The target was an ImmA/IrrE family metallo-endopeptidase from Aeromicrobium.

Target sequence: MSTSSKPHPHPWAEWAKFPHIRIWWRHDLPDHVLGKTDGVRNVWHNIKALQVERRCSTRHEQEHILAGHDGCQEGRVEALIQWRAAKWLCPNPHDVADAIVWADGDLHLAADHLWLDMTRMEARLDRRFMHPAEARVIEKKCSEELHP

Starting minibinder sequence: MEEEYESPPFFYPNPNGRAYLIPAFLDKNDNVILMKDGDDTPVEISLEEFAKMMGMTPEELKKRLKKVKE

The two are predicted to dock like this:
């Protein structure tokens, strides 16, 4: 664990696991729509999206496909997909805690450090889905090292 | 101008150590067109130069790229 740092996971390499999915880029999507999928054949990316948004939305759509979703999801199901994507993109809760402390509690800066957009940053901290052991790691380090 | 473009994922190294995900296409003259983040203006690069960046031959890269209609 202490002998090397790992690079950020890159979800675009994971497309090799989805050989029947065609990947498209559109400039006519609303600014708030980063990507979408029909769940079976196509993923559409917002071509205007920033690199962090491309990273996050790529995994988000992959998680929908893995779950077998073929249309819009909402509520708790969508929140779970957001969490699964965020967990895949930033699996180590110690990295999350370290980023928040480094950023002096500024979640936008912490998200940038972790290479997450704010949607995934907030999802990664969603206590509905986070294992209690992960929550303890994050809460303990932040309570010990941040200045309220 | 096309409403959408099909592109498999390509990545582009940058000085900060993060690999950027970019779409890349062939135009009708076999020039490679890149769509970088935060910029709506396509960037043109030769097939040879992009192949060198991707670590493959121009022939291998050309097989992976999709042509832009018209």
């Amino acid at each position: 664990m202490s002998t090397s740092s790992k690079p950020h996971p890159h979800p675009w390499a994971e497309w090799a696991k989805f050989p029947h999915i065609r990947i498209w880029w559109r400039h006519d999507l609303p600014d708030h729509v980063l990507g979408k999928t029909d769940g079976v054949r196509n993923v559409w990316h917002n071509i205007k999206a920033l690199q962090v948004e491309r990273r996050c939305s790529t995994r988000h759509e992959q998680e929908h496909i893995l779950a077998g979703h073929d249309g819009c999801q909402e509520g708790r199901v969508e929140a779970l997909i957001q969490w699964r994507a965020a967990k895949w993109l930033c699996p180590n809760p110690h990295d999350v805690a370290d980023a928040i402390v480094w950023a002096d509690g500024d979640l936008h800066l912490a998200a940038d450090h972790l290479w997450l957009d704010m949607t995934r940053m907030e999802a990664r901290l969603d206590r509905r889905f986070m294992h209690p052991a992960e929550a303890r790691v994050i809460e303990k380090k932040c309570s010990e090292e941040l200045h309220p | 101008m096309e409403e959408e473009y099909e592109s498999p994922p390509f990545f582009y190294p940058n000085p900060n150590g993060r690999a950027y995900l970019i779409p890349a296409f062939l135009d009708k003259n076999d020039n490679v067109i890149l769509m970088k983040d935060g910029d709506d203006t396509p960037v043109e690069i030769s097939l040879e130069e992009f192949a060198k960046m991707m670590g493959m031959t121009p022939e291998e890269l050309k097989k992976r790229l999709k042509k832009v209609k018209e």

All structures and binding effects below are computed predictions, plausible estimates rather than measurements.

## Step 1: L21→R

The L21→R variant was predicted to bind far less tightly than the starting design. Binder L21 had rested against target W12, its backbone hydrogen-bonded to target Q51 and R54. The arginine variant could not be placed reliably, perhaps because a long, charged side chain suited this hydrophobic contact poorly. The swap was discarded.

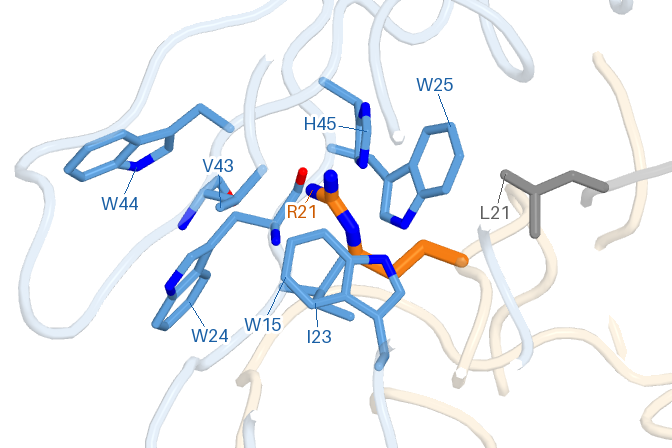
L21→R, laid onto the earlier pose, with the old side chain in gray, the new one in orange and target residues, including W15, W25 and W44, in blue. Here and below, any dashes link polar atoms that lie close in one sampled model; the discussion ignores those that don't recur across predictions.

## Step 2: S7→T and R18→E

Together, S7→T and R18→E greatly weakened predicted binding. Binder S7 had made backbone hydrogen bonds with target I23 and W25, while binder R18, in a loop, had bonded to the backbone of target D112 and H113 and leaned on W115. No dependable complex emerged, and this step could not separate the two effects. Neither swap was kept.

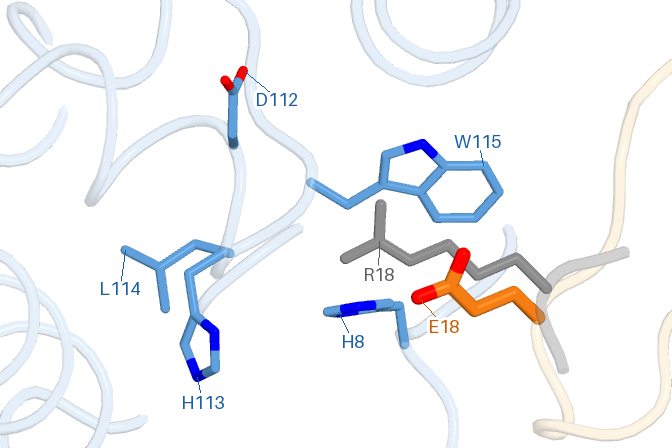
R18→E beside target D112, H113 and W115.

## Step 3: S7→T

With S7→T alone, the binder was expected to bind far worse. The backbone pairing of its first strand with target I23 gave way to an uncertain placement, possibly because threonine's extra methyl group crowded the paired strands. This swap was sufficient to account for the previous loss, leaving the effect of R18→E unknown. Serine stayed.

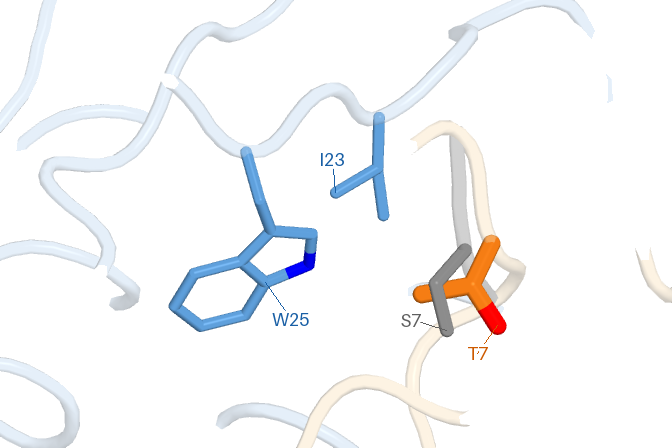
S7→T beside target I23 and W25.

## Step 4: P9→I and F11→Y

The computed effect of P9→I and F11→Y on binding was an improvement. Binder P9, in a loop, had contacted target W12, W15 and I23, whereas isoleucine lay against W12 and W25. On the binder's second strand, F11 had only grazed target W12, but tyrosine packed against both H10 and W12.

Elsewhere, binder Y5 gained contact with target H27, and binder E4 lost its salt bridge to target R26. A closer fit to the target's aromatic rings may have explained the gain, although neither swap was tested alone. This variant became the current lead.

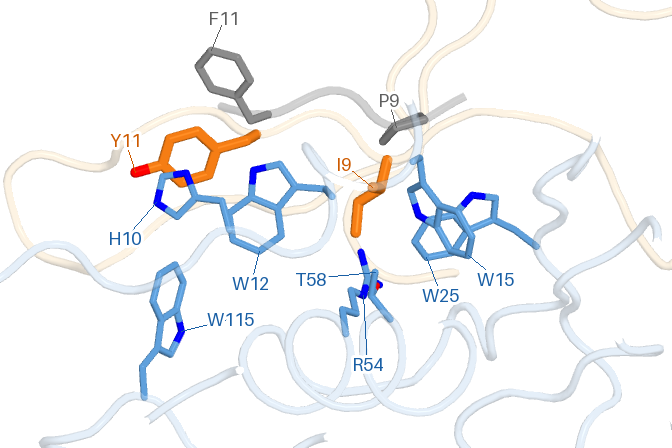
P9→I and F11→Y among target H10, W12, W15 and W25.

## Step 5: L21→P

The modelled L21→P complex was much weaker than that of the current lead. There, L21 on the binder's third strand nestled among target W12, Q51, R54 and R55, with backbone hydrogen bonds to Q51 and R54. Proline is shorter, restricts the backbone and lacks an amide hydrogen, any of which might explain why no credible binding arrangement remained. Leucine was retained.

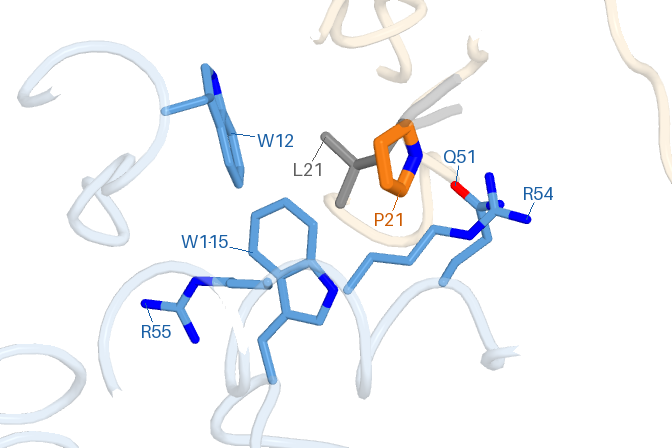
L21→P, laid onto the earlier pose, with target W12, Q51, R54 and R55.

## Step 6: E4→I and D37→N

E4→I with D37→N sharply weakened predicted binding. Isoleucine preserved the packing of binder E4 against target W24 and R26 but lost its hydrogen bond to target W44. Binder D37, a loop residue on the fringe of the interface, settled against target L50 and Q51 as asparagine. Binder S7 also lost its hydrogen bond to target W25, and binder I9 its contact with that residue. These losses may have outweighed the new packing, and both swaps were dropped.

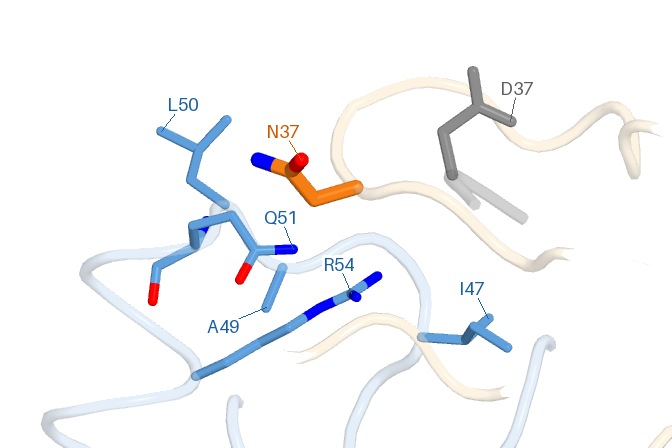
D37→N near target I47, L50, Q51 and R54.

## Step 7: P8→L and Y11→L

With P8→L and Y11→L, the binder was expected to bind much worse. Binder P8 had only skimmed target I23 and W25, while binder Y11 had lain against target H10 and W12. The variant's position was unresolved. Losing either the aromatic ring or proline's stiffening of the loop could have been responsible, and the current lead stood.

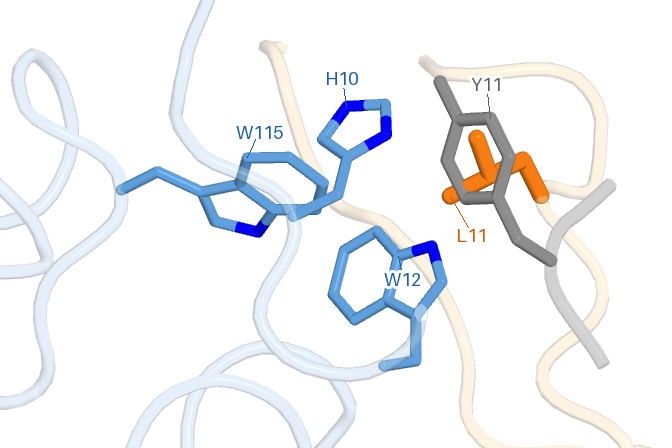
Y11→L, laid onto the earlier pose, with target H10, W12 and W115.

## Step 8: S7→T and Y11→F

The predicted effect of S7→T and Y11→F was a large reduction in binding. Binder F11 still met target H10 and W12, as tyrosine had, but binder T7 lost serine's hydrogen bonds to target I23 and W25 and formed no lasting contact. Together with step 3, this pointed to threonine as the likelier cause. The pair was rejected.

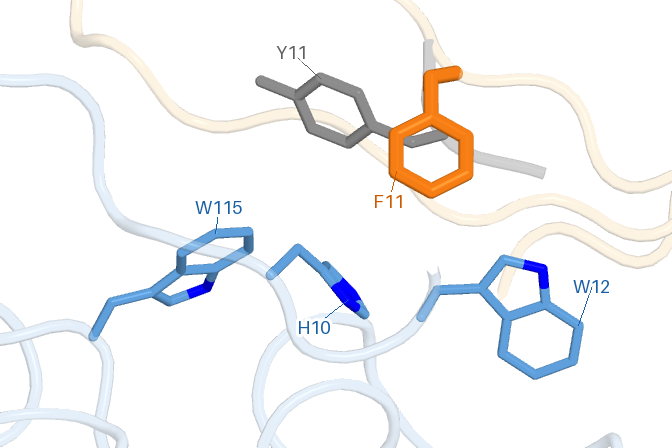
Y11→F beside target H10, W12 and W115.

## Step 9: E3→K

The E3→K variant was predicted to bind about as tightly as the current lead. Binder E3, near the N-terminus, had sat against the similarly charged target D28. Lysine removed both the repulsion and the packing while keeping the backbone hydrogen bond with target H27. The changes may have cancelled, or the side chain may have mattered little. The swap was not adopted.

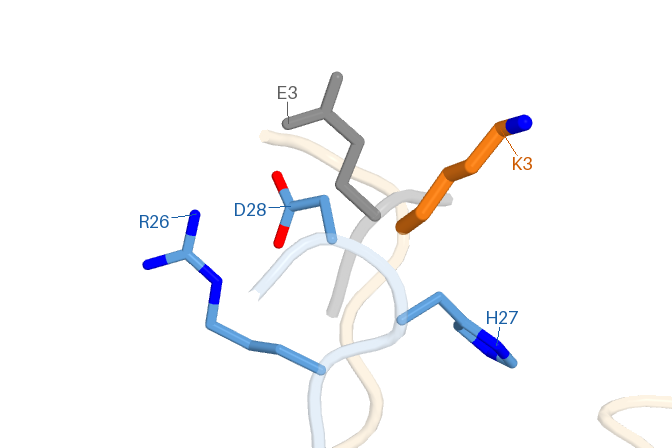
E3→K beside target R26, H27 and D28.

## Step 10: E3→W, L21→F and P23→V

E3→W, L21→F and P23→V greatly weakened modelled binding. Binder E3 had bonded to target H27, binder L21 had occupied the site around target W12 and R54, and binder P23 had rested on target W25 and I47. The new contacts could not be established. Phenylalanine may have been too bulky for the leucine site, but no single swap could be blamed. None was kept.

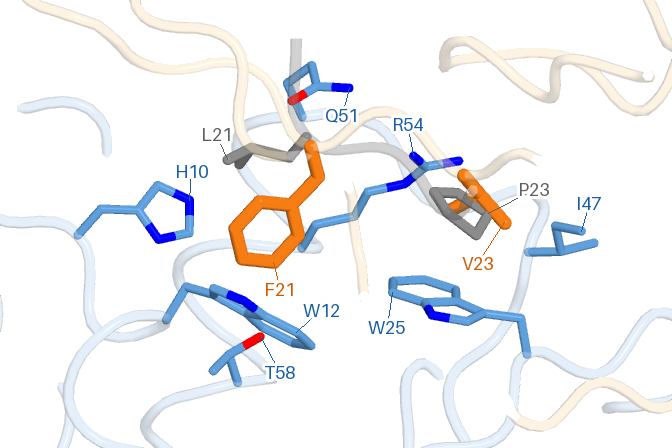
L21→F and P23→V among target W12, W25, I47 and R54.

## Step 11: E6→Q

With E6→Q, the binder was expected to bind far worse. E6, on its first strand, had packed against target R22 and W24 and formed a salt bridge with R22. Glutamine touched target I23 instead, and the binder shifted, losing the backbone bond between its E3 and target H27. Because the two side chains are similar in size, the negative charge probably helped hold the strand in place. Glutamate stayed.

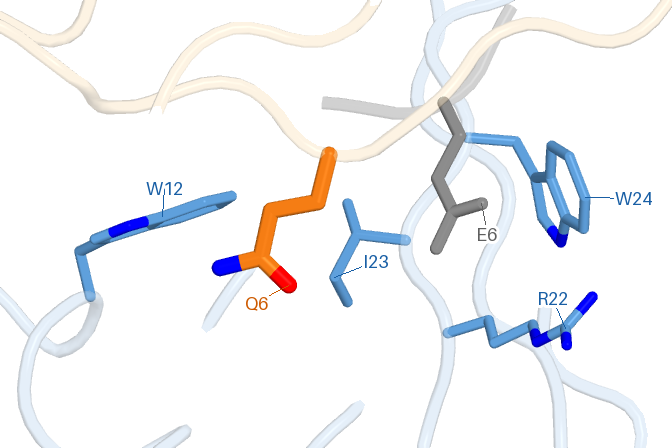
E6→Q beside target R22, I23 and W24.

## Step 12: E6→K, P8→S and G38→A

The computed effect of E6→K, P8→S and G38→A was a steep reduction in binding, with no trustworthy placement on the target. Binder loop residues P8 and G38 had made only glancing contacts, whereas binder E6 had paired with target R22. Reversing that charge was a plausible cause, consistent with step 11, although the loop swaps could have contributed. All three were discarded.

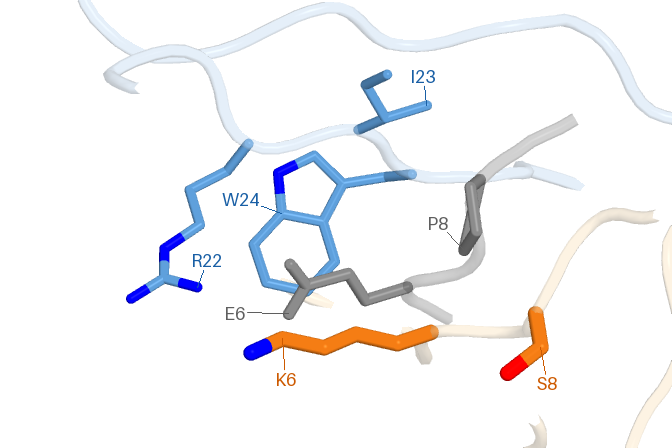
E6→K and P8→S near target R22, I23 and W24.

## Step 13: I9→V, R18→Y and K36→L

The variant carrying I9→V, R18→Y and K36→L was predicted to bind far less tightly. Binder I9 had contacted target W12 and W25, binder R18 had bonded to target D112 and H113, and the backbone of binder K36 to target R54. No reliable complex was obtained. Reduced packing from the smaller valine and loss of arginine's hydrogen bonds were both possible causes. The current lead was unchanged.

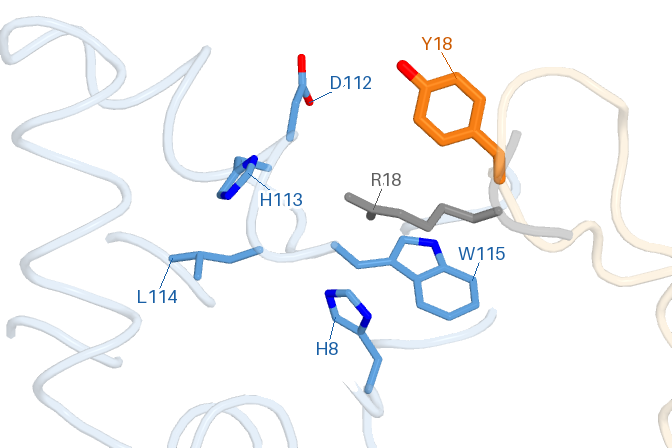
R18→Y, laid onto the earlier pose, with target D112, H113 and W115.

## Step 14: Y11→K and R18→W

Y11→K and R18→W severely weakened predicted binding and left the binder's orientation uncertain. Lysine put a flexible, charged chain where a ring had met target H10 and W12, and tryptophan was unlikely to reproduce arginine's bonds to the backbone of target D112 and H113. Either could have caused the loss, and neither was carried forward.

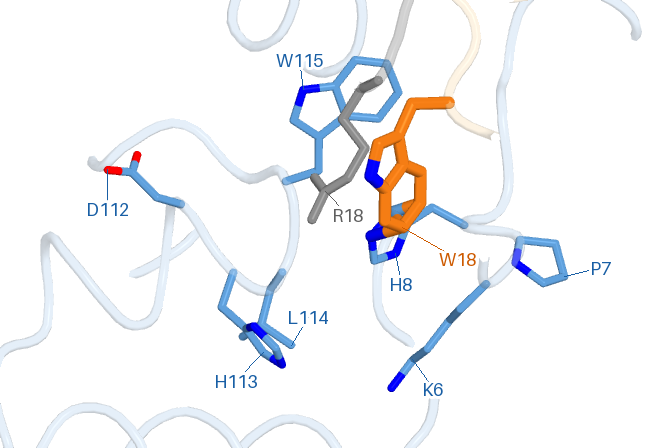
R18→W near target H8, D112, H113 and W115.

## Step 15: R18→F and P23→V

With R18→F and P23→V, the binder was expected to bind much worse, and no clear interface emerged. Phenylalanine's side chain could not donate hydrogen bonds to target D112 and H113, while valine replaced the rigid proline that had met target W25 and I47. Since binder R18 was never changed alone, its own importance remained unsettled. The pair was dropped.

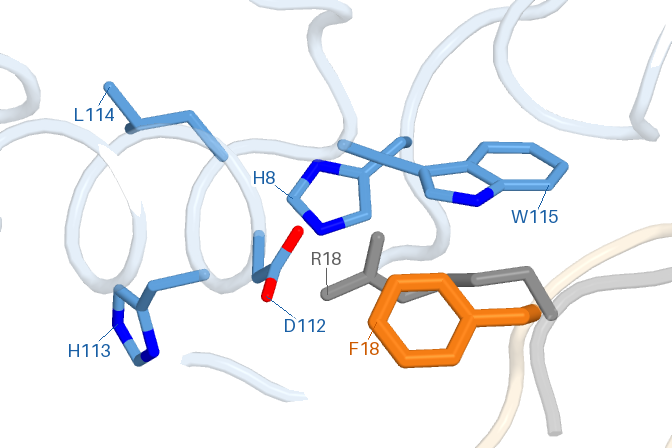
R18→F beside target D112, H113 and W115.

## Step 16: I22→G

Judged against the current lead, the predicted effect of I22→G on binding was an improvement. I22, on the binder's third strand, had only brushed target R54, and glycine lightly touched target W25 and R54. Binder M35 gained a backbone hydrogen bond to target R54, while binder A19 lost contact with target W115. Contacts at position 22 did not explain the gain, though removing bulk may have let neighbouring residues settle. This variant became the current lead.

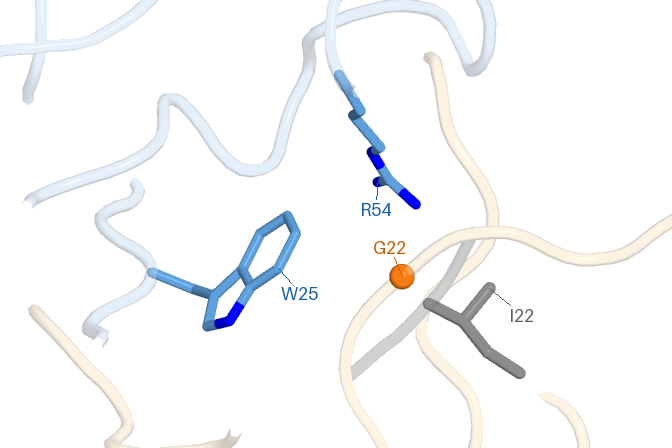
I22→G near target W25 and R54.

## Step 17: E2→Q, M35→I and K36→D

The modelled complex with E2→Q, M35→I and K36→D was tighter than that of the current lead. All three lay in binder loops. Position 2 lost a faint contact with target H27, and isoleucine kept methionine's packing against target I47 and backbone bond to target R54. Binder D36 only grazed target Q51 and R54, and binder L21 lost its hydrogen bond to target Q51.

These contacts offered no clear explanation. Replacing a positive charge with a negative one near target R54 may have helped, but that swap was not isolated. All three were kept.

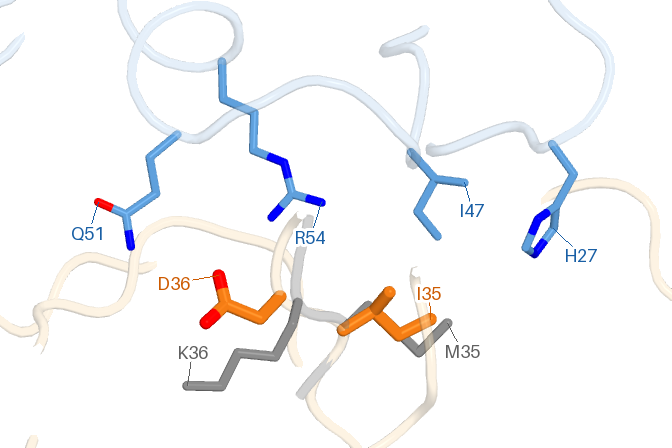
M35→I and K36→D near target I47, Q51 and R54.

## The best design and the target's preferences

The design from step 17 was the best overall and was predicted to bind far better than the start. It carried E2→Q, P9→I, F11→Y, I22→G, M35→I and K36→D.

Final sequence: MQEEYESPIFYYPNPNGRAYLGPAFLDKNDNVILIDDGDDTPVEISLEEFAKMMGMTPEELKKRLKKVKE

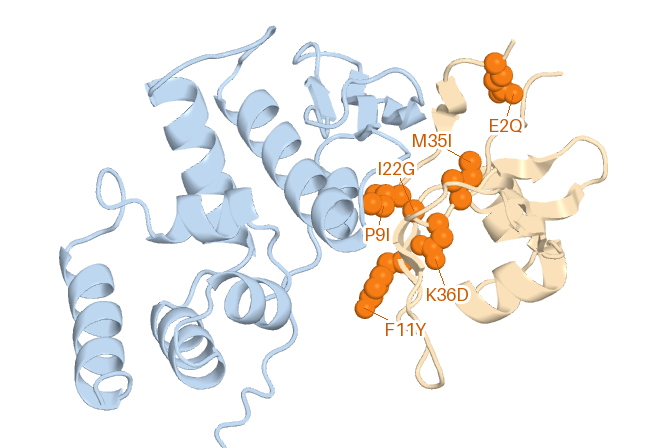
The whole final complex, with the target in pale blue, the binder in pale orange and side chains that differ from the start as orange spheres.

The predictions favored a binder strand paired with the target's, with binder Y5 and S7 bonded to the backbone of target W25 and I23. Along that strand they preferred a small serine at position 7 and a negative charge at position 6, opposite target R22. Binder E4 bonded to target R26 and W44 in the final complex, although its value was not tested alone.

Beyond the strand, they favored hydrophobic and aromatic binder residues: leucine at 21 among target W12, Q51, R54 and R55, isoleucine at 9 and proline at 23 against target W25, and tyrosine at 11 against target H10, W12 and W115. Near target R54, glycine was preferred to isoleucine at binder position 22. Isoleucine at 35 and aspartate at 36 were supported only as part of a combination.

The predictions argued most directly against threonine at binder position 7, loss of the charge at 6, and arginine or proline at 21. With less certainty, because other swaps accompanied them, they also disfavored non-aromatic residues at 11 and replacements of binder R18 or P23.